The binder, an antibody Fv, covers a patch of loops and helix on a bacterial DUF2493 domain-containing protein. Arginines and tyrosines lie there alongside a few acidic and hydrophobic side chains.

Target: MRVAIVGSRDRKDREAVAAAVRALPSGTVVVSGGCDGPDIWAAETARECGLEVVEHLPDLTGCRRRHEYTEAYYARNRVVAADCDQMIAFVNQARKGGTEYTIKQALKAGKPVQIM

Starting binder: VH: DVQLQESGPSLVKPSQTLSLTCSVTGDSVDEDYWSWIRKFPGNRLEYMGYVHYDGNTKYNPSLKSRISITRDTSKNQYYLDLNSVTTEDTATYYCANNNFEYWGQGTLVTVSA VL: DIVLTQSPATLSVTPGNSVSLSCRASQSVGNNLHWYQQKSHESPRLLIKAASERASGIPSRFSGSGSGTDFTLSINSVETEDFGMYFCQQSYRQPITFGGGTKLEIK

Predicted starting complex, target first:
Amino acid sequence: MRVAIVGSRDRKDREAVAAAVRALPSGTVVVSGGCDGPDIWAAETARECGLEVVEHLPDLTGCRRRHEYTEAYYARNRVVAADCDQMIAFVNQARKGGTEYTIKQALKAGKPVQIM
Amino acid sequence: DVQLQESGPSLVKPSQTLSLTCSVTGDSVDEDYWSWIRKFPGNRLEYMGYVHYDGNTKYNPSLKSRISITRDTSKNQYYLDLNSVTTEDTATYYCANNNFEYWGQGTLVTVSA
Amino acid sequence: DIVLTQSPATLSVTPGNSVSLSCRASQSVGNNLHWYQQKSHESPRLLIKAASERASGIPSRFSGSGSGTDFTLSINSVETEDFGMYFCQQSYRQPITFGGGTKLEIK
Repeated sequence: MRVAIVGSRDRKDREAVAAAVRALPSGTVVVSGGCDGPDIWAAETARECGLEVVEHLPDLTGCRRRHEYTEAYYARNRVVAADCDQMIAFVNQARKGGTEYTIKQALKAGKPVQIM
Repeated sequence: DVQLQESGPSLVKPSQTLSLTCSVTGDSVDEDYWSWIRKFPGNRLEYMGYVHYDGNTKYNPSLKSRISITRDTSKNQYYLDLNSVTTEDTATYYCANNNFEYWGQGTLVTVSA
Repeated sequence: DIVLTQSPATLSVTPGNSVSLSCRASQSVGNNLHWYQQKSHESPRLLIKAASERASGIPSRFSGSGSGTDFTLSINSVETEDFGMYFCQQSYRQPITFGGGTKLEIK
């Protein structure tokens, strides 16, 4: 089973992310977007637990304009949402930013999302 | 046509702050990531960090709290401040955009008493 | 930090012959590996992006290959203007890092 762990870089609660990862069944593949905050904390904890980690980083090659960067980040987020069976999302209080886009993509694909 | 040009002092004394300016023409500092890179004697290249089009920065941890990269969108310039320099900071300093397609010509900065 | 190891450190070649330059990463970088040329008194010039894609204006005698940890820059029929330093650079993880370089010189 493939579980995406995503979240806002505004989050400070590394231990909540680590606890969520430690609760995953053995053999779970953790899917991460590689962003600062929950994405990286989840990947680090998953490796410590002996879980496989798959990271999807944005392809910024050739980007020169703000809108090209924005699309590259969104494209990465779509890959994360597509590559998982379910998602755990660590949101900010404002419910804004790239994490919200990723949640929407997973929900559109009929995948369960646990909001933290 | 994008052009970058470094400017600043060529000689800095140890313990002082090295301050450089990159002037950008043909593109906007608001649209890209803008980086500083240096080449030491002996041809070793070191990536120093960037300033993002929203003003966010990321720095090479090897430089820790010594480095600051800032920008002025009204002048279409971005800047490097490297404080507490030593002779080991003697290098040619380059500015470049994120994909490193455009580079300045480089400016040699010597740190010497 | 991801260490990029370039070999050989120096390559001596007669113009007209072909060469290959190696770059090995300490961990996988996928295709996020780029190649630059730097001639004396010039700034680095992007040659190959994303392991194999020639940058705008780069002659077809330059080509890149590899993925993951092992990458090669090939120059078919070296010309006299090709002599200088060649660097690889990874963009997979911060901090961005460069290889130590290969000097291409006339034999």

All structures and binding effects here are computed, not measured, and may be mistaken. Numbering is sequential along each chain, and binder residues are marked heavy or light. Each step is compared with the reference, the best design so far.

## Step 1: heavy 27 and 98

Heavy D27 forms salt bridges with target R64 and R65, and heavy N98 hydrogen-bonds to target Y69. Does combining D27->Q and N98->W improve binding? No, the prediction is a regression. No reliable pose emerges, and either the lost charge or the added bulk could be responsible.

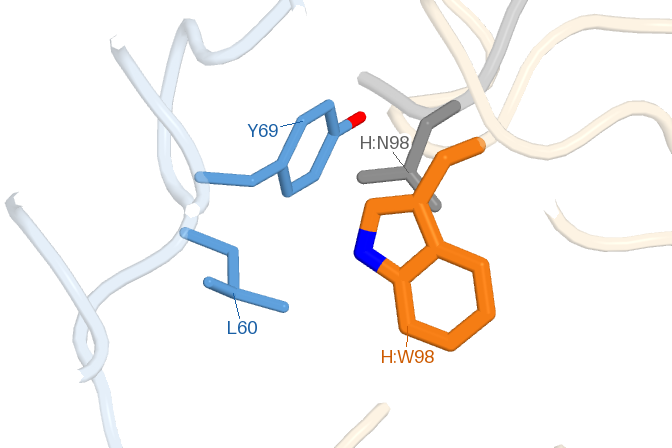
Heavy N98->W near target L60 and Y69, with the old side chain gray, the new one orange and target residues blue. In every panel, a dashed line is a polar contact in that particular model; the discussion ignores those that don't recur across predictions.

## Step 2: heavy 53

Heavy Y53, in CDR-H2, rests against target R66 and Y69, with a backbone hydrogen bond to R66. Could Y53->Q weaken the interaction? Yes, the predicted weakening is large. The complex cannot be modelled confidently, perhaps because glutamine lacks the broad ring that suits arginine and tyrosine neighbours.

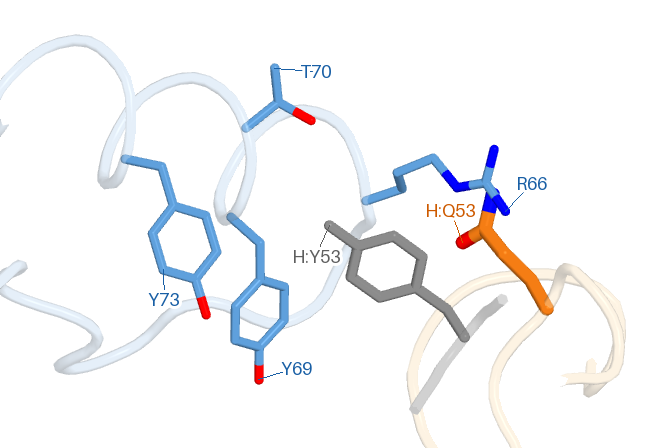
Heavy Y53->Q with target R66, Y69, T70 and Y73.

## Step 3: light 34

Light H34 makes no lasting target contact. Is it true that H34->Q changes binding very little? True, as predicted. Glutamine makes none either, which probably explains the indifference.

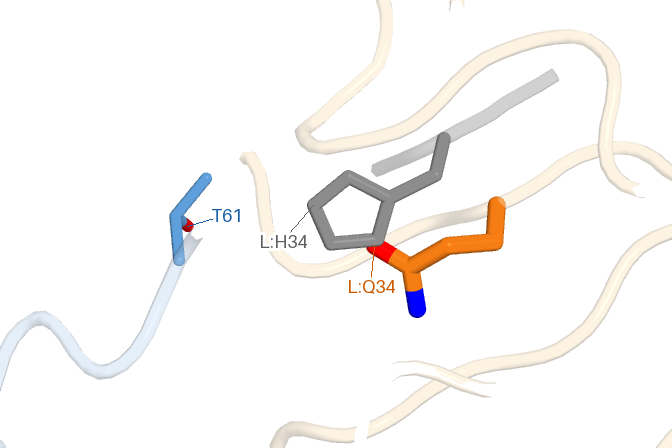
Light H34->Q with target T61.

## Step 4: heavy 53 and 102

Heavy Y53 lies against target R66 and Y69, and heavy Y102 against target R64. What do Y53->A and Y102->G do to the complex? They are predicted to weaken it greatly, leaving no dependable pose. Losing the Y53 ring may be enough, given step 2, but the two effects cannot be separated.

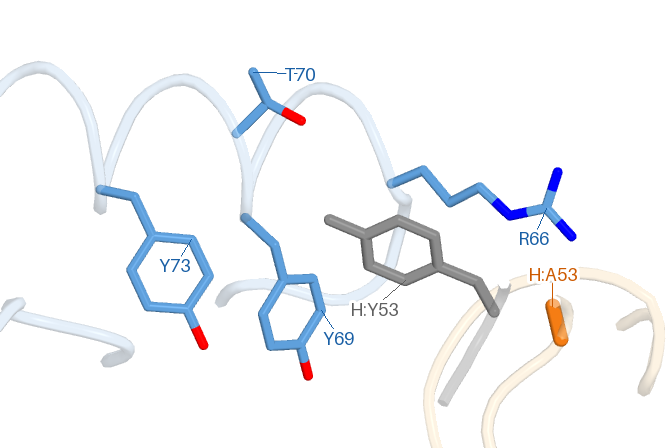
Heavy Y53->A with target R66, Y69, T70 and Y73.

## Step 5: heavy 30 and light 34

Heavy D30 has a backbone hydrogen bond to target R66, while light H34 has no stable partner. Could D30->N with H34->F tighten the hold? No, the modelled hold stays similar. The backbone bond survives, as it need not depend on the side chain, and phenylalanine finds no partner.

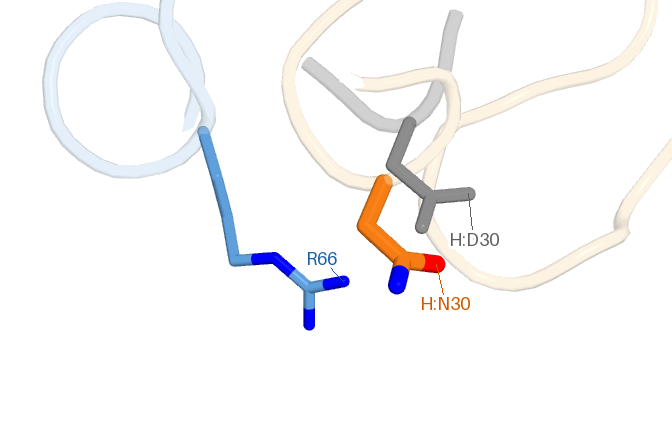
Heavy D30->N with target R66.

## Step 6: heavy 98

Heavy N98, in CDR-H3, hydrogen-bonds to target Y69. Is N98->L an improvement? Yes, binding is predicted to improve, and this becomes the reference. Leucine only grazes target L60 and Y69, but heavy N99 gains a hydrogen bond to the backbone of target C63, while heavy Y53 loses its bond to R66. A nonpolar side chain may suit these neighbours and help the loop settle.

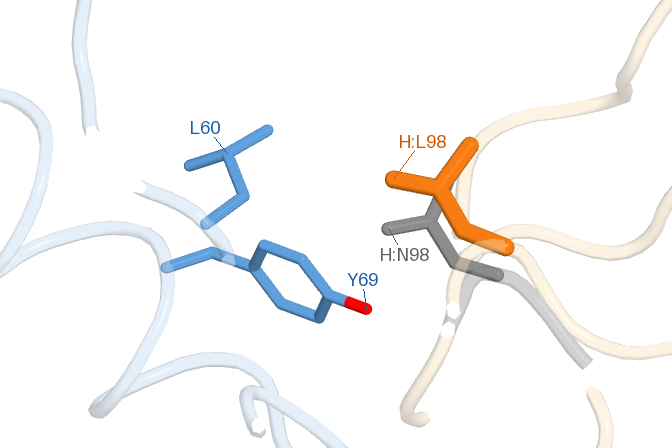
Heavy N98->L with target L60 and Y69.

## Step 7: heavy 99

Heavy N99 hydrogen-bonds to the backbone of target L60 and C63 and sits against T61. Could N99->H weaken the interaction? Yes, it is expected to. Histidine keeps both bonds but leans on L60 instead of T61, and heavy Y53 regains its bond to R66. These contacts do not clearly explain the loss.

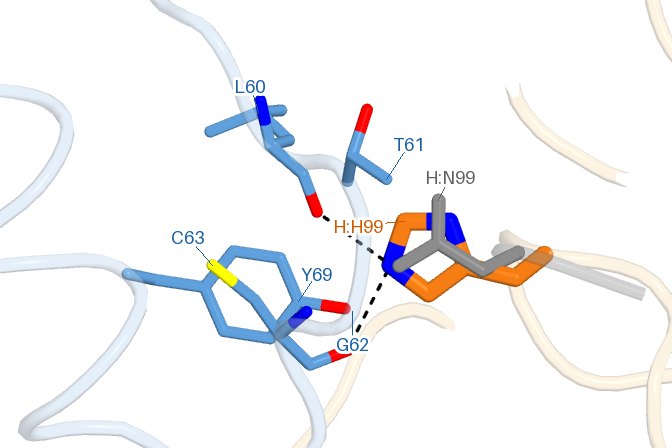
Heavy N99->H with target L60, T61, G62, C63 and Y69.

## Step 8: heavy 32

Heavy D32, in CDR-H1, presses against target R64 and Y69 and hydrogen-bonds to Y69. Would binding hardly change with D32->W? On the contrary, predicted binding deteriorates sharply. The pose becomes uncertain, plausibly because a bulky, neutral ring cannot replace a small acid beside arginine.

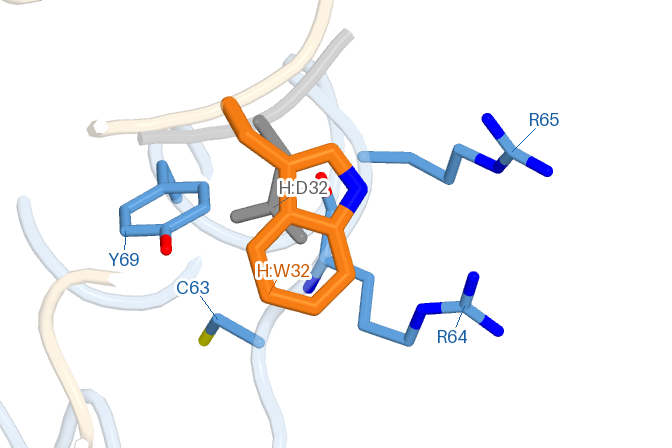
Heavy D32->W with target C63, R64, R65 and Y69.

## Step 9: heavy 31 to 33

Heavy E31 hydrogen-bonds to the backbone of target R66, heavy D32 to target Y69, and heavy Y33 to target Y73. What happens to the complex with E31->D, D32->H and Y33->R? Its computed strength falls steeply, and no trustworthy pose remains. Removing an acid and adding a positive charge near arginines may be unfavorable, though no single mutation can be blamed.

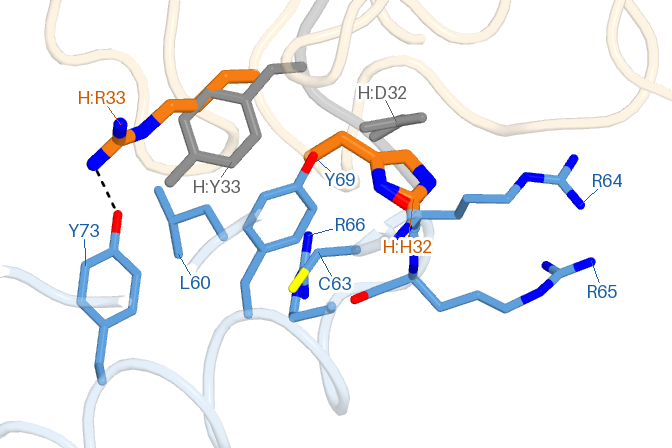
Heavy D32->H and Y33->R with target R64, R65, R66, Y69 and Y73.

## Step 10: heavy 101 and light 33

Heavy E101 forms a salt bridge with target R64, and light L33 has no regular target contact. Could heavy E101->D with light L33->V give a tighter hold? Yes, a tighter hold is predicted, and both join the reference. Aspartate keeps the bridge and also packs against R64, while valine stays off the target. The shorter acid may fit better, but the credit belongs to the pair.

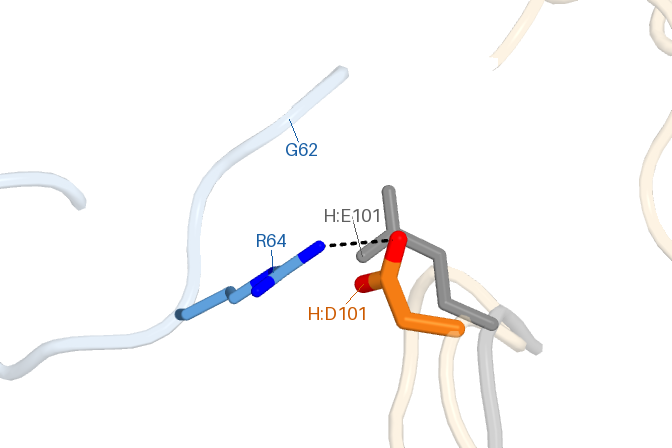
Heavy E101->D with target G62 and R64.

## Step 11: heavy 56 and 98

Heavy N56 brushes target R9, and heavy L98 now nestles against target L60 and Y69. Do N56->F and L98->H improve binding? No, modelled binding regresses. Phenylalanine lies against R9 and histidine retains leucine's partners, but heavy D101 loses its contacts with R64. Histidine may be too polar here, although either mutation could be at fault.

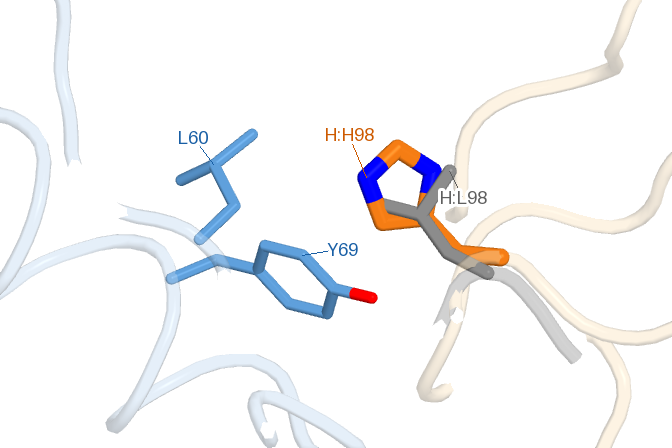
Heavy L98->H with target L60 and Y69.

## Step 12: heavy 32

Heavy D32 touches target R64 and hydrogen-bonds to Y69. Could D32->S weaken the interaction? Yes, weaker binding is predicted. Serine bonds to the R64 backbone but gives up Y69. Heavy D30 also loses a salt bridge with R66, and heavy D101 its packing against R64. With both serine and tryptophan falling short, aspartate's charge and shape seem to matter.

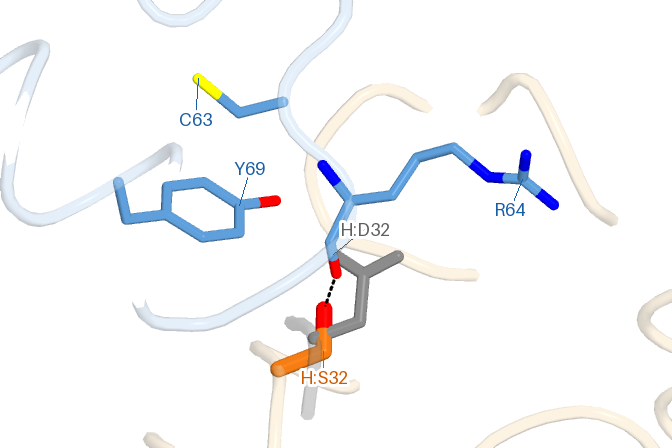
Heavy D32->S with target C63, R64 and Y69.

## Step 13: light 32

Light N32 just reaches target D59 and T61. Is it true that N32->A makes little difference? It is, according to the prediction. Alanine drops those faint contacts, which apparently contribute little at this stage.

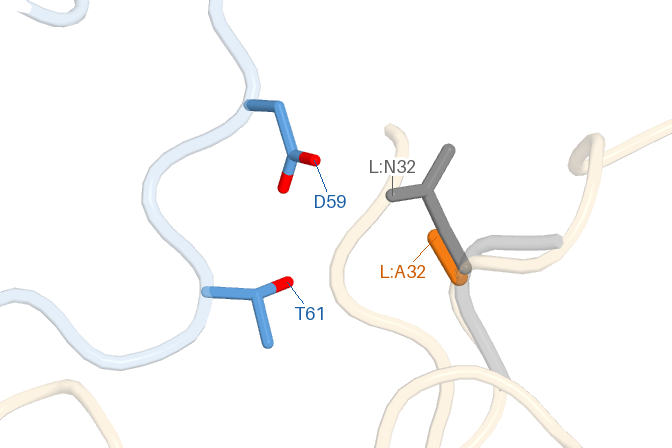
Light N32->A with target D59 and T61.

## Step 14: heavy 27

Heavy D27 now pairs its charge with target R65. What does D27->P do to the strength of the complex? Nothing notable is predicted. The salt bridge disappears, as does a hydrogen bond from heavy Y102 to R64, so both seem dispensable here.

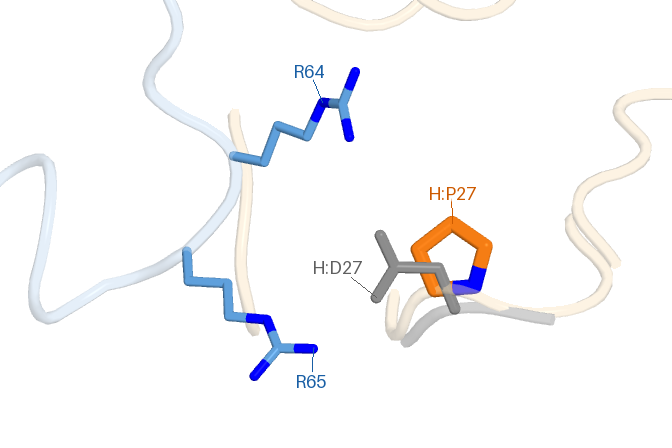
Heavy D27->P with target R64 and R65.

## Step 15: light 30

Light G30, in CDR-L1, has no persistent target contact. Could G30->K tighten the hold? Yes, the computed hold is tighter, and the reference takes it on. Lysine forms no stable contact either, and heavy D101 loses its salt bridge with R64, so the contacts leave this gain unexplained.

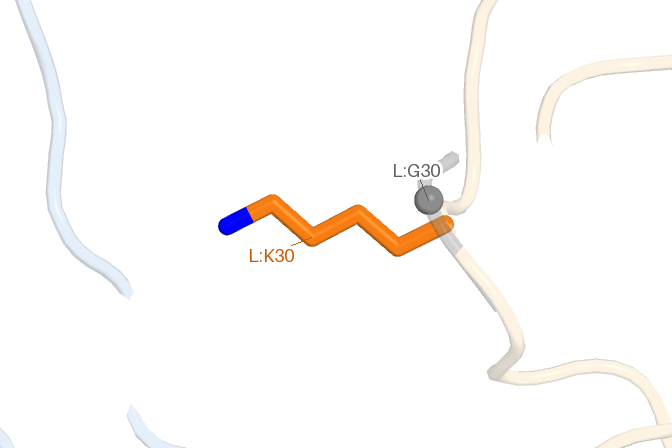
Light G30->K, with no target residue close enough to show.

## Step 16: heavy 52 and 56, light 96

Heavy N56 skims target R9, while heavy H52 and light I96 lack steady target partners. Do H52->N, N56->E and I96->Y improve binding? Yes, an improvement is predicted, and all three enter the reference. Glutamate forms a salt bridge with R9, the other two remain without partners, and light N32 gains a hydrogen bond to T61. The new charge pair is a plausible cause, but is not tested alone.

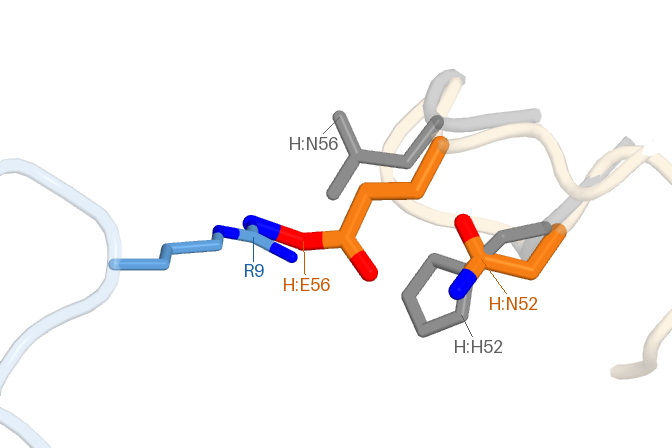
Heavy N56->E and H52->N with target R9.

## Step 17: heavy 102

Heavy Y102 lies against target R64 and hydrogen-bonds to it. Could Y102->S weaken the interaction? That is unlikely, as predicted binding stays similar, and the reference stands. Serine keeps the hydrogen bond but not the packing, and light N32 loses its bonds to D59 and T61. A hydroxyl may be sufficient here.

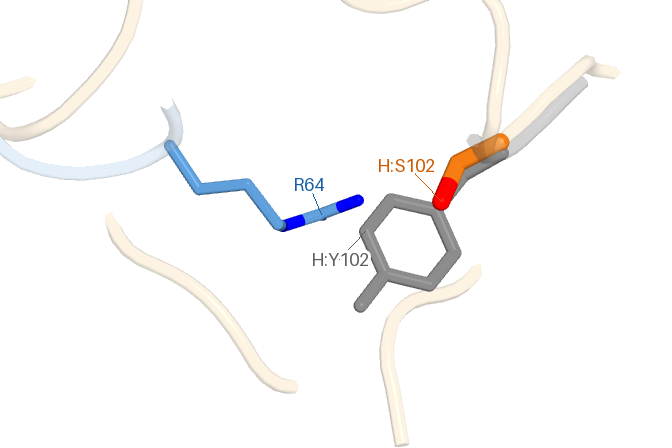
Heavy Y102->S with target R64.

## What this target wants

The best design comes from step 16 and carries heavy H52->N, N56->E, N98->L and E101->D, with light G30->K, L33->V and I96->Y. Its interface is confidently modelled, and its predicted binding is far better than at the start.

Final binder: VH: DVQLQESGPSLVKPSQTLSLTCSVTGDSVDEDYWSWIRKFPGNRLEYMGYVNYDGETKYNPSLKSRISITRDTSKNQYYLDLNSVTTEDTATYYCANLNFDYWGQGTLVTVSA VL: DIVLTQSPATLSVTPGNSVSLSCRASQSVKNNVHWYQQKSHESPRLLIKAASERASGIPSRFSGSGSGTDFTLSINSVETEDFGMYFCQQSYRQPYTFGGGTKLEIK

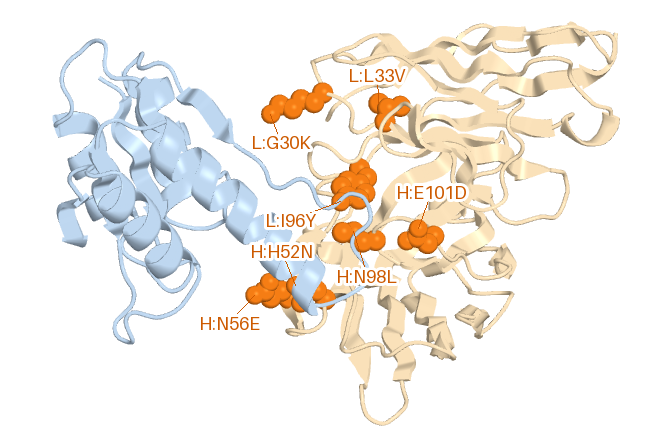
The final complex, with the target pale blue, the binder pale orange and side chains that differ from the start as orange spheres.

The predictions favor a heavy chain that surrounds target R64, R66 and Y69. Keep the aromatic heavy Y53 against R66 and Y69, and the small acid heavy D32 against R64 and Y69. Heavy E31 and Y33 add hydrogen bonds, though neither is tested alone. Along the target loop from L60 to C63, the preference is for nonpolar leucine at heavy 98 and compact, polar asparagine at heavy 99.

Around this core, the favored design pairs heavy D30 and D54 with target R66, heavy E56 with R9, heavy K58 with D36, and light R93 with E55, although not every salt bridge proves necessary. Heavy 27 and 102 and light 32 and 34 tolerate the single changes tried, while light K30 helps for unclear reasons.

The predictions argue against removing the ring at heavy 53, placing tryptophan or serine at heavy 32 or histidine at heavy 99, and shifting CDR-H1 toward positive charge where it faces the target's arginines.